Biochemist: The target is a bacterial ABC transporter ATP-binding protein: MKIGETPVEPAVVVDDLVVTRGKGKARKEILHGISCELPTGSITGLLGSSGCGKTTLIRTVVGAQRITSGSVRVLGEPAGTPRLRRLVSYTSQNLSIYPDISVADNVTYFARLAGAGSSSVAEAIETVGLDEQRNQLVSTLSGGQASRTSLACALVGKPQLLVLDEPTVGLDPLTRESLWTTFRNLANRGVTLLVSSHVMDEARHCDSVLLMRDGEFLAHEPIAHLQERTRTTNAEDAFLALVKQQDHEEANR

The starting minibinder is: QRREDIIDERLRQYKEFKQMVEENGDGDVDYDELEELFKEFAKQHGIHKSFFPFFFNYFLRFRK

Predicted structure:
């Protein structure tokens, strides 16, 4: 950090975030006053069971979820600010790519929306390792190749924050490992990644994990540190240990 | 060539949806509001509602 310059801020700052969803009698509080900071250039794993609030948190980060109270700041700005739209990229669990056109066609579609040229298309395809499949129809790809096509679409415009919602779901172990290698390479180039998963073993690919349960964080730390202090040997057992600890504390209240 | 026509048509559909969203509350919508607007857009244009994830992902990145 140079003397006289603004200190480097976390890429994401969540402060006492409360979110309710639904209308009328169906209204329900989903996030219960949660706080965290995501370091720039890091991979943070957002882990927890389905329905714990992961997607709702992701939506607040990308500016697609009204908040009840608290704040979410992204790259120094309130989440959803127009400047962020070219700096923050999102992939949903649904790949959102067209099966009836090629890899290159899908990436070109996103490049046109982003105002990016053909060199950006070529670079994105190369980054995800799809040069050999560039003219292949998406409908004929393996699940891993389709996932990489979606990732290439997210990379056009060269985002600074990449938010990935369950990007490895349904993939075989070798394909998952290969995809995580790509995520690490992006982080090494300075991209910040927030990657959600319900597969606890994937914590080992992340610089730190946010463990979420019922709209609250149980932990935010490197998985090795959590395993050490819970005296466990894998992420799943570490998570279970925290759940048991929380339940015990609630029973003693 | 044929693929180019498909891309152009899909760009047109997205731009029409984006304009509809922006005319309904200055484009300041959350996921649930966007989904309701998409259901109406899809009905009007003969688009299956299962395409909402496509339009949501595009809208997030490329709204104003």
């Amino acid at each position: 950090m140079k003397i006289g310059e603004t200190p480097v801020e976390p890429a994401v700052v969540v402060d006492d975030l409360v979110v309710t969803r639904g209308k009328g009698k169906a209204r329900k509080e989903i996030l219960h006053g949660i706080s965290c900071e995501l370091p720039t250039g890091s991979i943070t794993g957002l882990l927890g069971s389905s329905g714990c609030g992961k997607t709702t948190l992701i939506r607040t980060v990308v500016g697609a979820q009204r908040i009840t109270s608290g704040s979410v700041r992204v790259l120094g700005e309130p989440a959803g600010t127009p400047r962020l739209r070219r700096l923050v990229s999102y992939t949903s669990q649904n790949l959102s790519i067209y099966p009836d056109i090629s890899v290159a066609d899908n990436v070109t579609y996103f490049a046109r929306l982003a105002g990016a040229g053909s060199s950006s298309v070529a670079e994105a395809i190369e980054t995800v390792g799809l040069d050999e499949q560039r003219n292949q129809l998406v409908s004929t790809l393996s699940g891993g190749q389709a996932s990489r096509t979606s990732l290439a679409c997210a990379l056009v415009g060269k985002p600074q924050l990449l938010v990935l919602d369950e990007p490895t779901v349904g993939l075989d172990p070798l394909t998952r490992e290969s995809l995580w290698t790509t995520f690490r390479n992006l982080a090494n180039r300075g991209v910040t990644l927030l990657v959600s998963s319900h597969v606890m073993d994937e914590a080992r690919h992340c610089d730190s994990v946010l463990l979420m349960r019922d709209g609250e964080f149980l932990a935010h730390e490197p998985i090795a540190h959590l395993q050490e202090r819970t005296r466990t040997t894998n992420a799943e057992d570490a998570f279970l240990a925290l759940v048991k600890q929380q339940d015990h504390e609630e029973a003693n209240r | 060539q044929r693929r180019e026509d498909i891309i152009d048509e899909r760009l047109r559909q997205y731009k029409e949806f984006k304009q509809m969203v922006e005319e309904n509350g200055d484009g300041d919508v959350d996921y649930d509001e966007l989904e309701e607007l998409f259901k109406e857009f899809a009905k009007q244009h003969g688009i299956h509602k299962s395409f909402f994830p496509f339009f949501f992902n595009y809208f997030l990145r490329f709204r104003k």

Structural biologist: The structures and binding effects are computed, not measured, and may be mistaken.

Biochemist: Does F62L/R63Q in the binder improve binding?

Structural biologist: No, it's predicted to be roughly neutral. L62 leaves the target's hydrophobic F110, L113 and A114 for R85. Q63 moves the opposite way, giving up hydrogen bonds to target G63 and R85 to lie against A114. Relieving repulsion with R85 may offset the losses. The starting design remains the current lead.

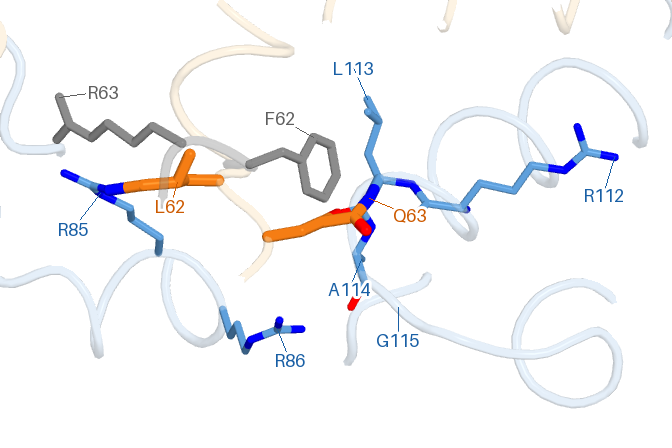
F62L/R63Q near target R85, L113 and A114, with the old binder overlaid on the new pose, old side chains gray, new ones orange and target residues blue. Throughout, dashed lines are the polar contacts of just the one model drawn; the discussion ignores those that don't recur across predictions.

Biochemist: Would you keep E4R/D30S/F62L or drop it?

Structural biologist: Drop it; predicted binding suffers. R4 loses the salt bridge to target R112, S30 only grazes the target's A64–R66 loop, and L62 holds just L113. Since F62L was tolerated in the previous candidate, I suspect the lost acidic side chains.

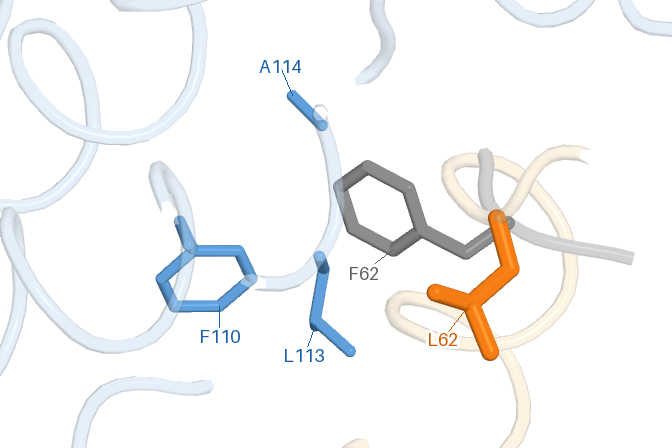
F62L beside target F110, L113 and A114.

Biochemist: Does I7S/R61V/K64W retain, exceed or fall short of the current lead's binding?

Structural biologist: It falls short in the model. Serine surrenders I7's snug fit against target D105, Y109 and R112, and valine cannot make R61's hydrogen bonds to target S89 and the C153 backbone. W64 gains contact with target R86 and L113, apparently too little to compensate.

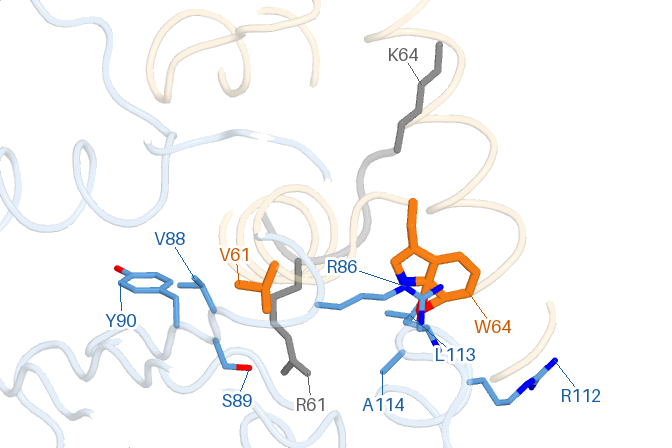
R61V/K64W near target R86, S89, Y90 and L113.

Biochemist: Does E4Q/R10F/D28Q strengthen binding?

Structural biologist: No, the prediction is about level. Q4 replaces the salt bridge to target R112 with a hydrogen bond, and Q28 still bonds to target R66. F10 loses the salt bridge to target D100 but lies against Y98 and Y109, plausibly trading charge pairing for aromatic contact.

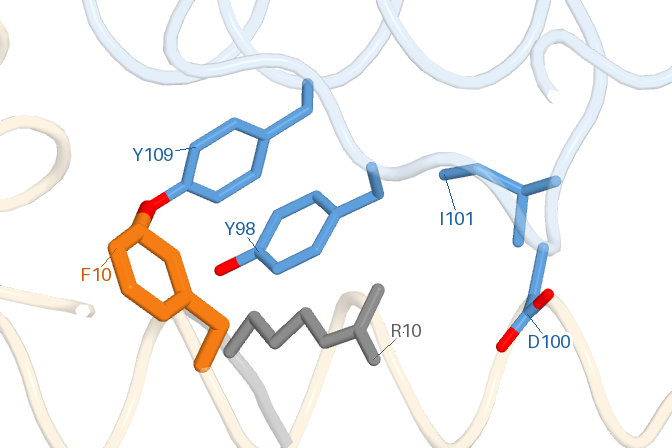
R10F among target Y98, D100, I101 and Y109.

Biochemist: Would you keep D28R?

Structural biologist: Either way; computed binding hardly shifts, so the current lead stays. R28 loses a backbone hydrogen bond to target R66 and rests against it despite their like charges. Binder D26 gains a salt bridge to R66, which may cushion the change.

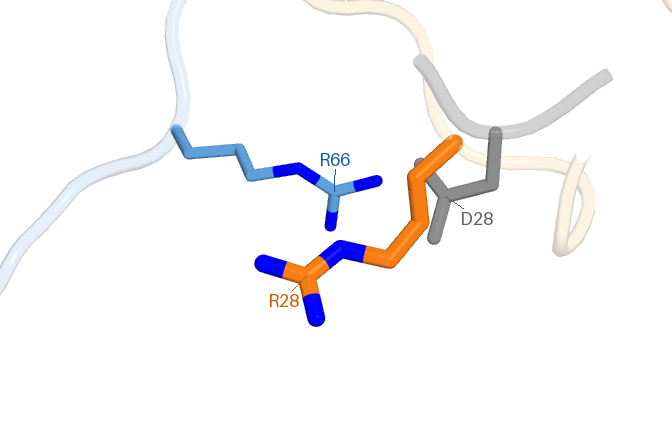
D28R beside target R66.

Biochemist: How does N57R compare with the current lead?

Structural biologist: It exceeds it in predicted binding and becomes the current lead. N57, in the binder's third helix, only brushes the target. Arginine reaches the backbones of target Y90, L95 and S150, also bonds to the S150 side chain, and lies along F110. Its length and hydrogen-bond donors probably satisfy groups that asparagine cannot reach.

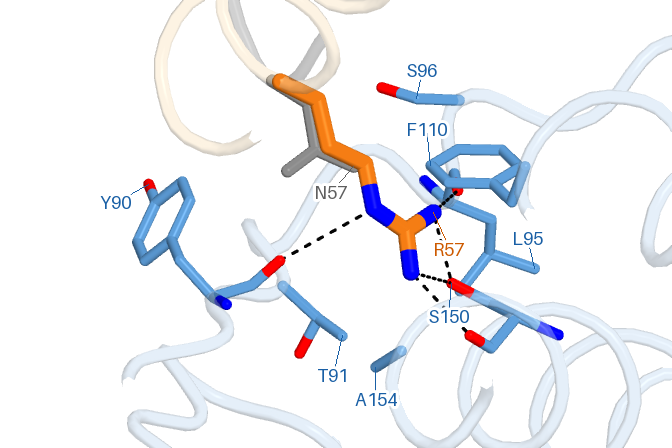
N57R among target Y90, L95, F110 and S150.

Biochemist: Does Y14L/E33R/R63Y improve binding?

Structural biologist: No, it's modelled as roughly neutral and isn't carried forward. L14 still meets target L113, and Y63 keeps the backbone hydrogen bond to target R85 without the charge repulsion. R33 loses the salt bridge to target R66, a loss that seems minor or compensated.

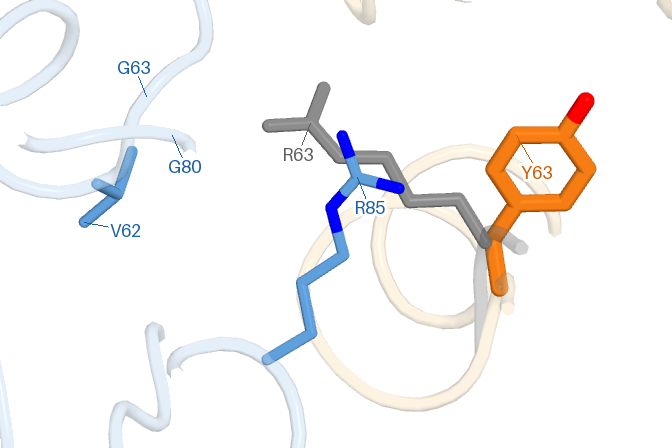
R63Y near target G63 and R85.

Biochemist: Keep or drop Y31F?

Structural biologist: Drop it; binding is expected to weaken. In the second helix, F31 preserves both the contact with target R59 and the backbone pairing with A64. Elsewhere, binder R57 loses its bond to target Y90, but the local contacts don't explain why the hydroxyl matters.

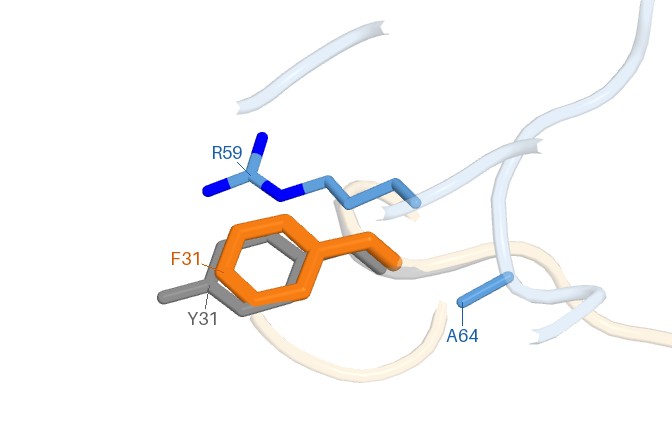
Y31F beside target R59 and A64.

Biochemist: Does E4Q/I6Y/D30E match, beat or trail the current lead?

Structural biologist: It trails in predicted binding. Y6 adds contact with target Y98, and E30 adds hydrogen bonds to target Q65 and R66. However, binder positions 4 and 10 lose their salt bridges to R112 and D100, and binder R57 again releases Y90. Those losses may outweigh the gains.

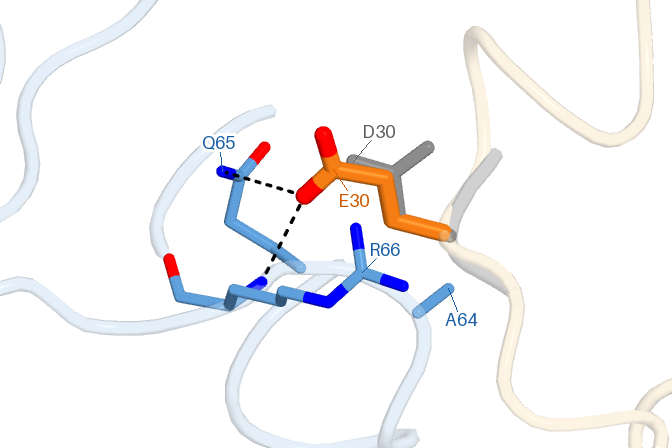
D30E alongside target A64, Q65 and R66.

Biochemist: Does R3W/D30W/R63T help binding?

Structural biologist: No, it makes modelled binding worse. W3 spreads over target I101, D105 and L137, and W30 over A64 through R66, but the salt bridges to D105 and R66 go. T63 loses the hydrogen bonds to target G63 and R85. Bulk seems a poor substitute here, though no mutation is isolated.

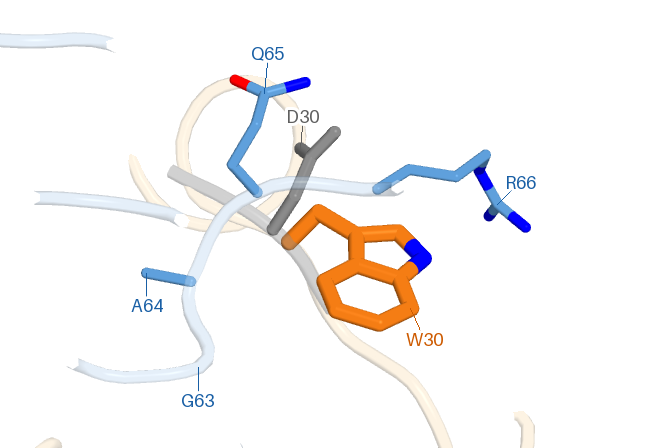
D30W beside target A64, Q65 and R66.

Biochemist: Would you keep or drop R3E/I6L/L11A?

Structural biologist: Either way; predicted binding holds steady, and the current lead stands. E3 puts a like charge beside target D105, L6 loosens from target I101, and A11 gives up most of leucine's contact with target Y109, R112 and L113. The contacts don't explain this tolerance in the first helix.

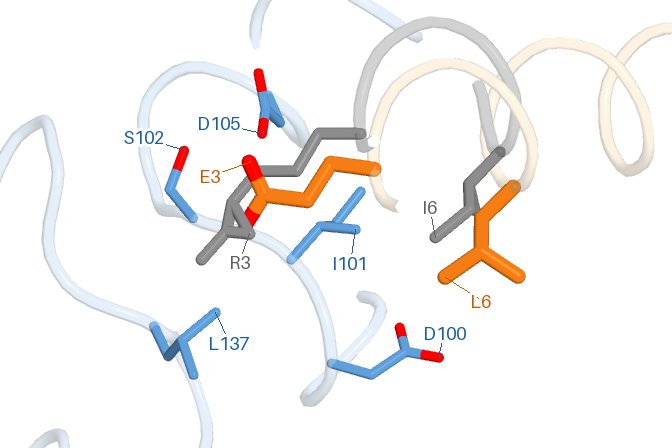
R3E/I6L near target D100, I101 and D105.

Biochemist: Where does R10Y/L60I stand against the current lead?

Structural biologist: It's predicted to bind better, and takes over. Y10 swaps the salt bridge to target D100 for a hydrogen bond and nestles among Y98, I101 and Y109. I60 meets target V62 and Y90 as leucine did. Tyrosine's ring and hydroxyl seem suited to an aromatic patch with an acidic edge, but either mutation could contribute.

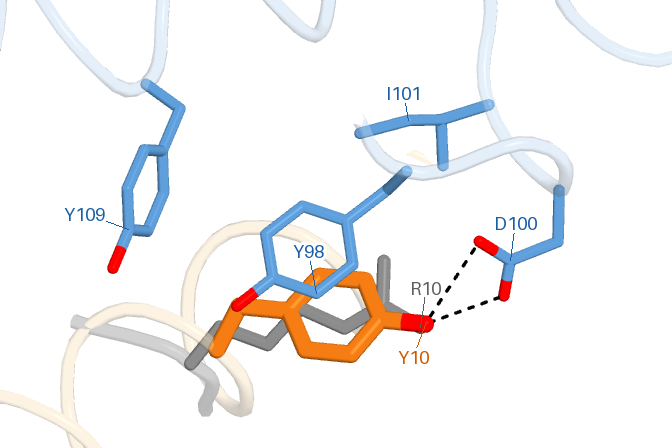
R10Y among target Y98, D100, I101 and Y109.

Biochemist: Does I7L improve binding?

Structural biologist: No, it's computed to be about neutral, so I7 stays. Leucine keeps target Y109 and exchanges D105 for T108, suggesting that either hydrophobic shape serves against this target helix.

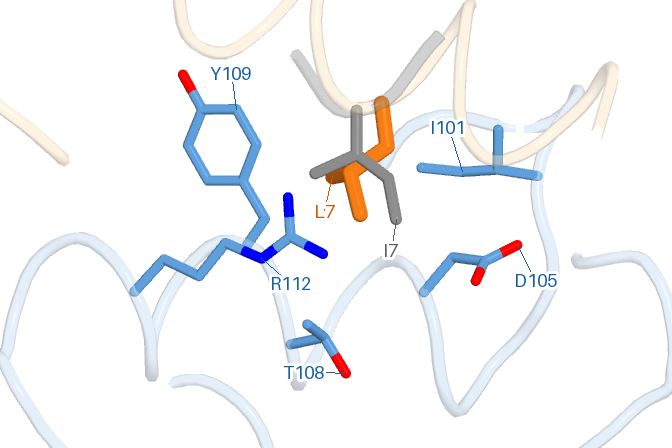
I7L near target D105, T108 and Y109.

Biochemist: Would you keep E33W/P53A?

Structural biologist: Drop it; predicted binding falls sharply. W33 loses the salt bridge to target R66 and finds no stable partner, while A53 still meets target N94 and gains a backbone bond to S96. The candidate with E33R lost that bridge harmlessly, so it can't readily explain this. An exposed tryptophan or the loss of proline's rigidity might.

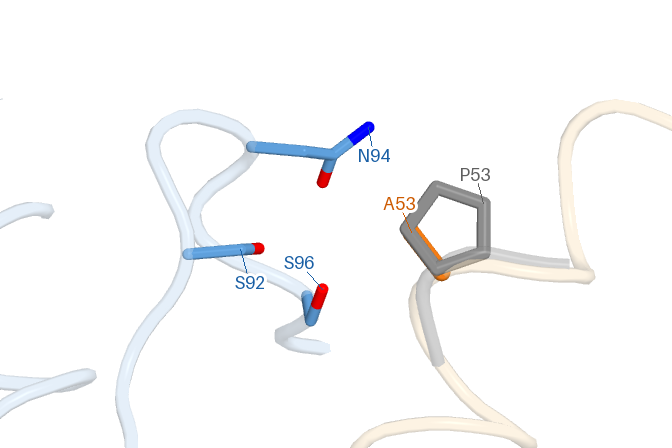
P53A beside target N94 and S96.

Biochemist: Does Y14M retain, exceed or fall short of the current lead's binding?

Structural biologist: It falls short, by prediction. Methionine leaves target L113 and only skims Y98 and Y109, while binder Y58 loses interactions with target Y98, Y109 and F110. The L113 contact also vanished harmlessly in R3E/I6L/L11A, so the wider disturbance may matter more.

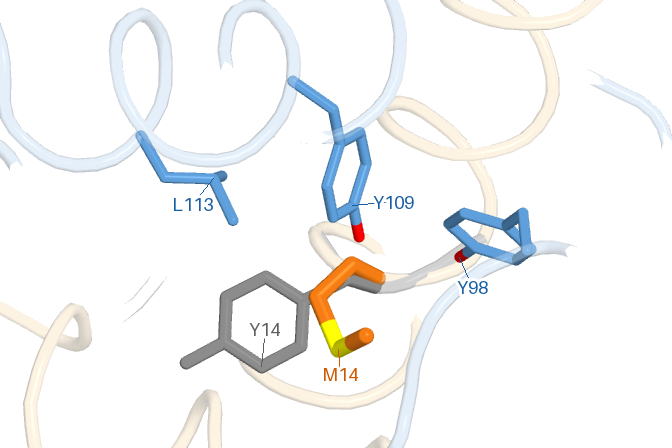
Y14M near target Y98, Y109 and L113.

Biochemist: Does D28Q/F54Q/Y58A improve binding?

Structural biologist: Yes, in the model, and it becomes the current lead. Q54 keeps phenylalanine's contacts with target S96 through Y98 and adds a hydrogen bond to the I97 backbone. Q28 trades a salt bridge for hydrogen bonding to target R66, while binder D26 pairs with R66 and binder V29 with the Q65 backbone. A58 largely withdraws from target Y98, Y109, F110 and L113. The new polar bonds may outweigh that loss, but the mutations can't be credited separately.

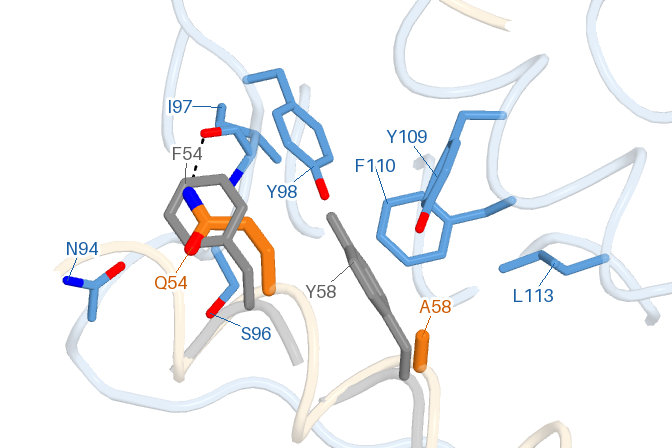
F54Q/Y58A near target S96, I97, Y98, Y109 and F110.

Biochemist: Which design is best overall?

Structural biologist: The one carrying R10Y/D28Q/F54Q/N57R/Y58A/L60I, predicted to bind far better than the start: QRREDIIDEYLRQYKEFKQMVEENGDGQVDYDELEELFKEFAKQHGIHKSFFPQFFRAFIRFRK

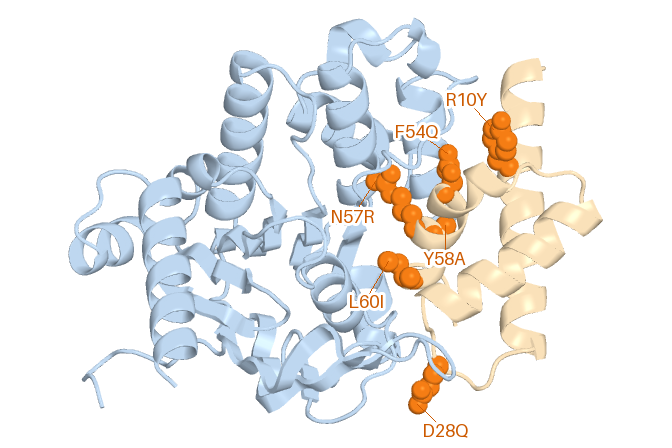
The final complex, with the target pale blue, the binder pale orange and side chains that differ from the start as orange spheres.

Biochemist: What does this target want from a binder?

Structural biologist: The predictions favor hydrogen bonds to its backbone, surrounded by hydrophobic contact. The clearest case is arginine at binder position 57, reaching target L95 and S150. Evidence from combined mutations also supports R61 and Q54 as donors to the backbone, and Y10 against target Y98, D100 and Y109.

They favor aliphatic side chains at binder positions 7 and 60, facing target Y109 and Y90 respectively, tyrosine or perhaps leucine at 14, and tyrosine at 31. Acidic or polar residues suit the area around target R66, though binder position 28 is permissive. Position 58 can be small, at least alongside Q28 and Q54.

They disfavor Y31F and Y14M individually, I7S/R61V/K64W together, and especially E33W/P53A. Every candidate replacing binder D30 also fares worse, always alongside other mutations, so keeping that aspartate is the cautious choice.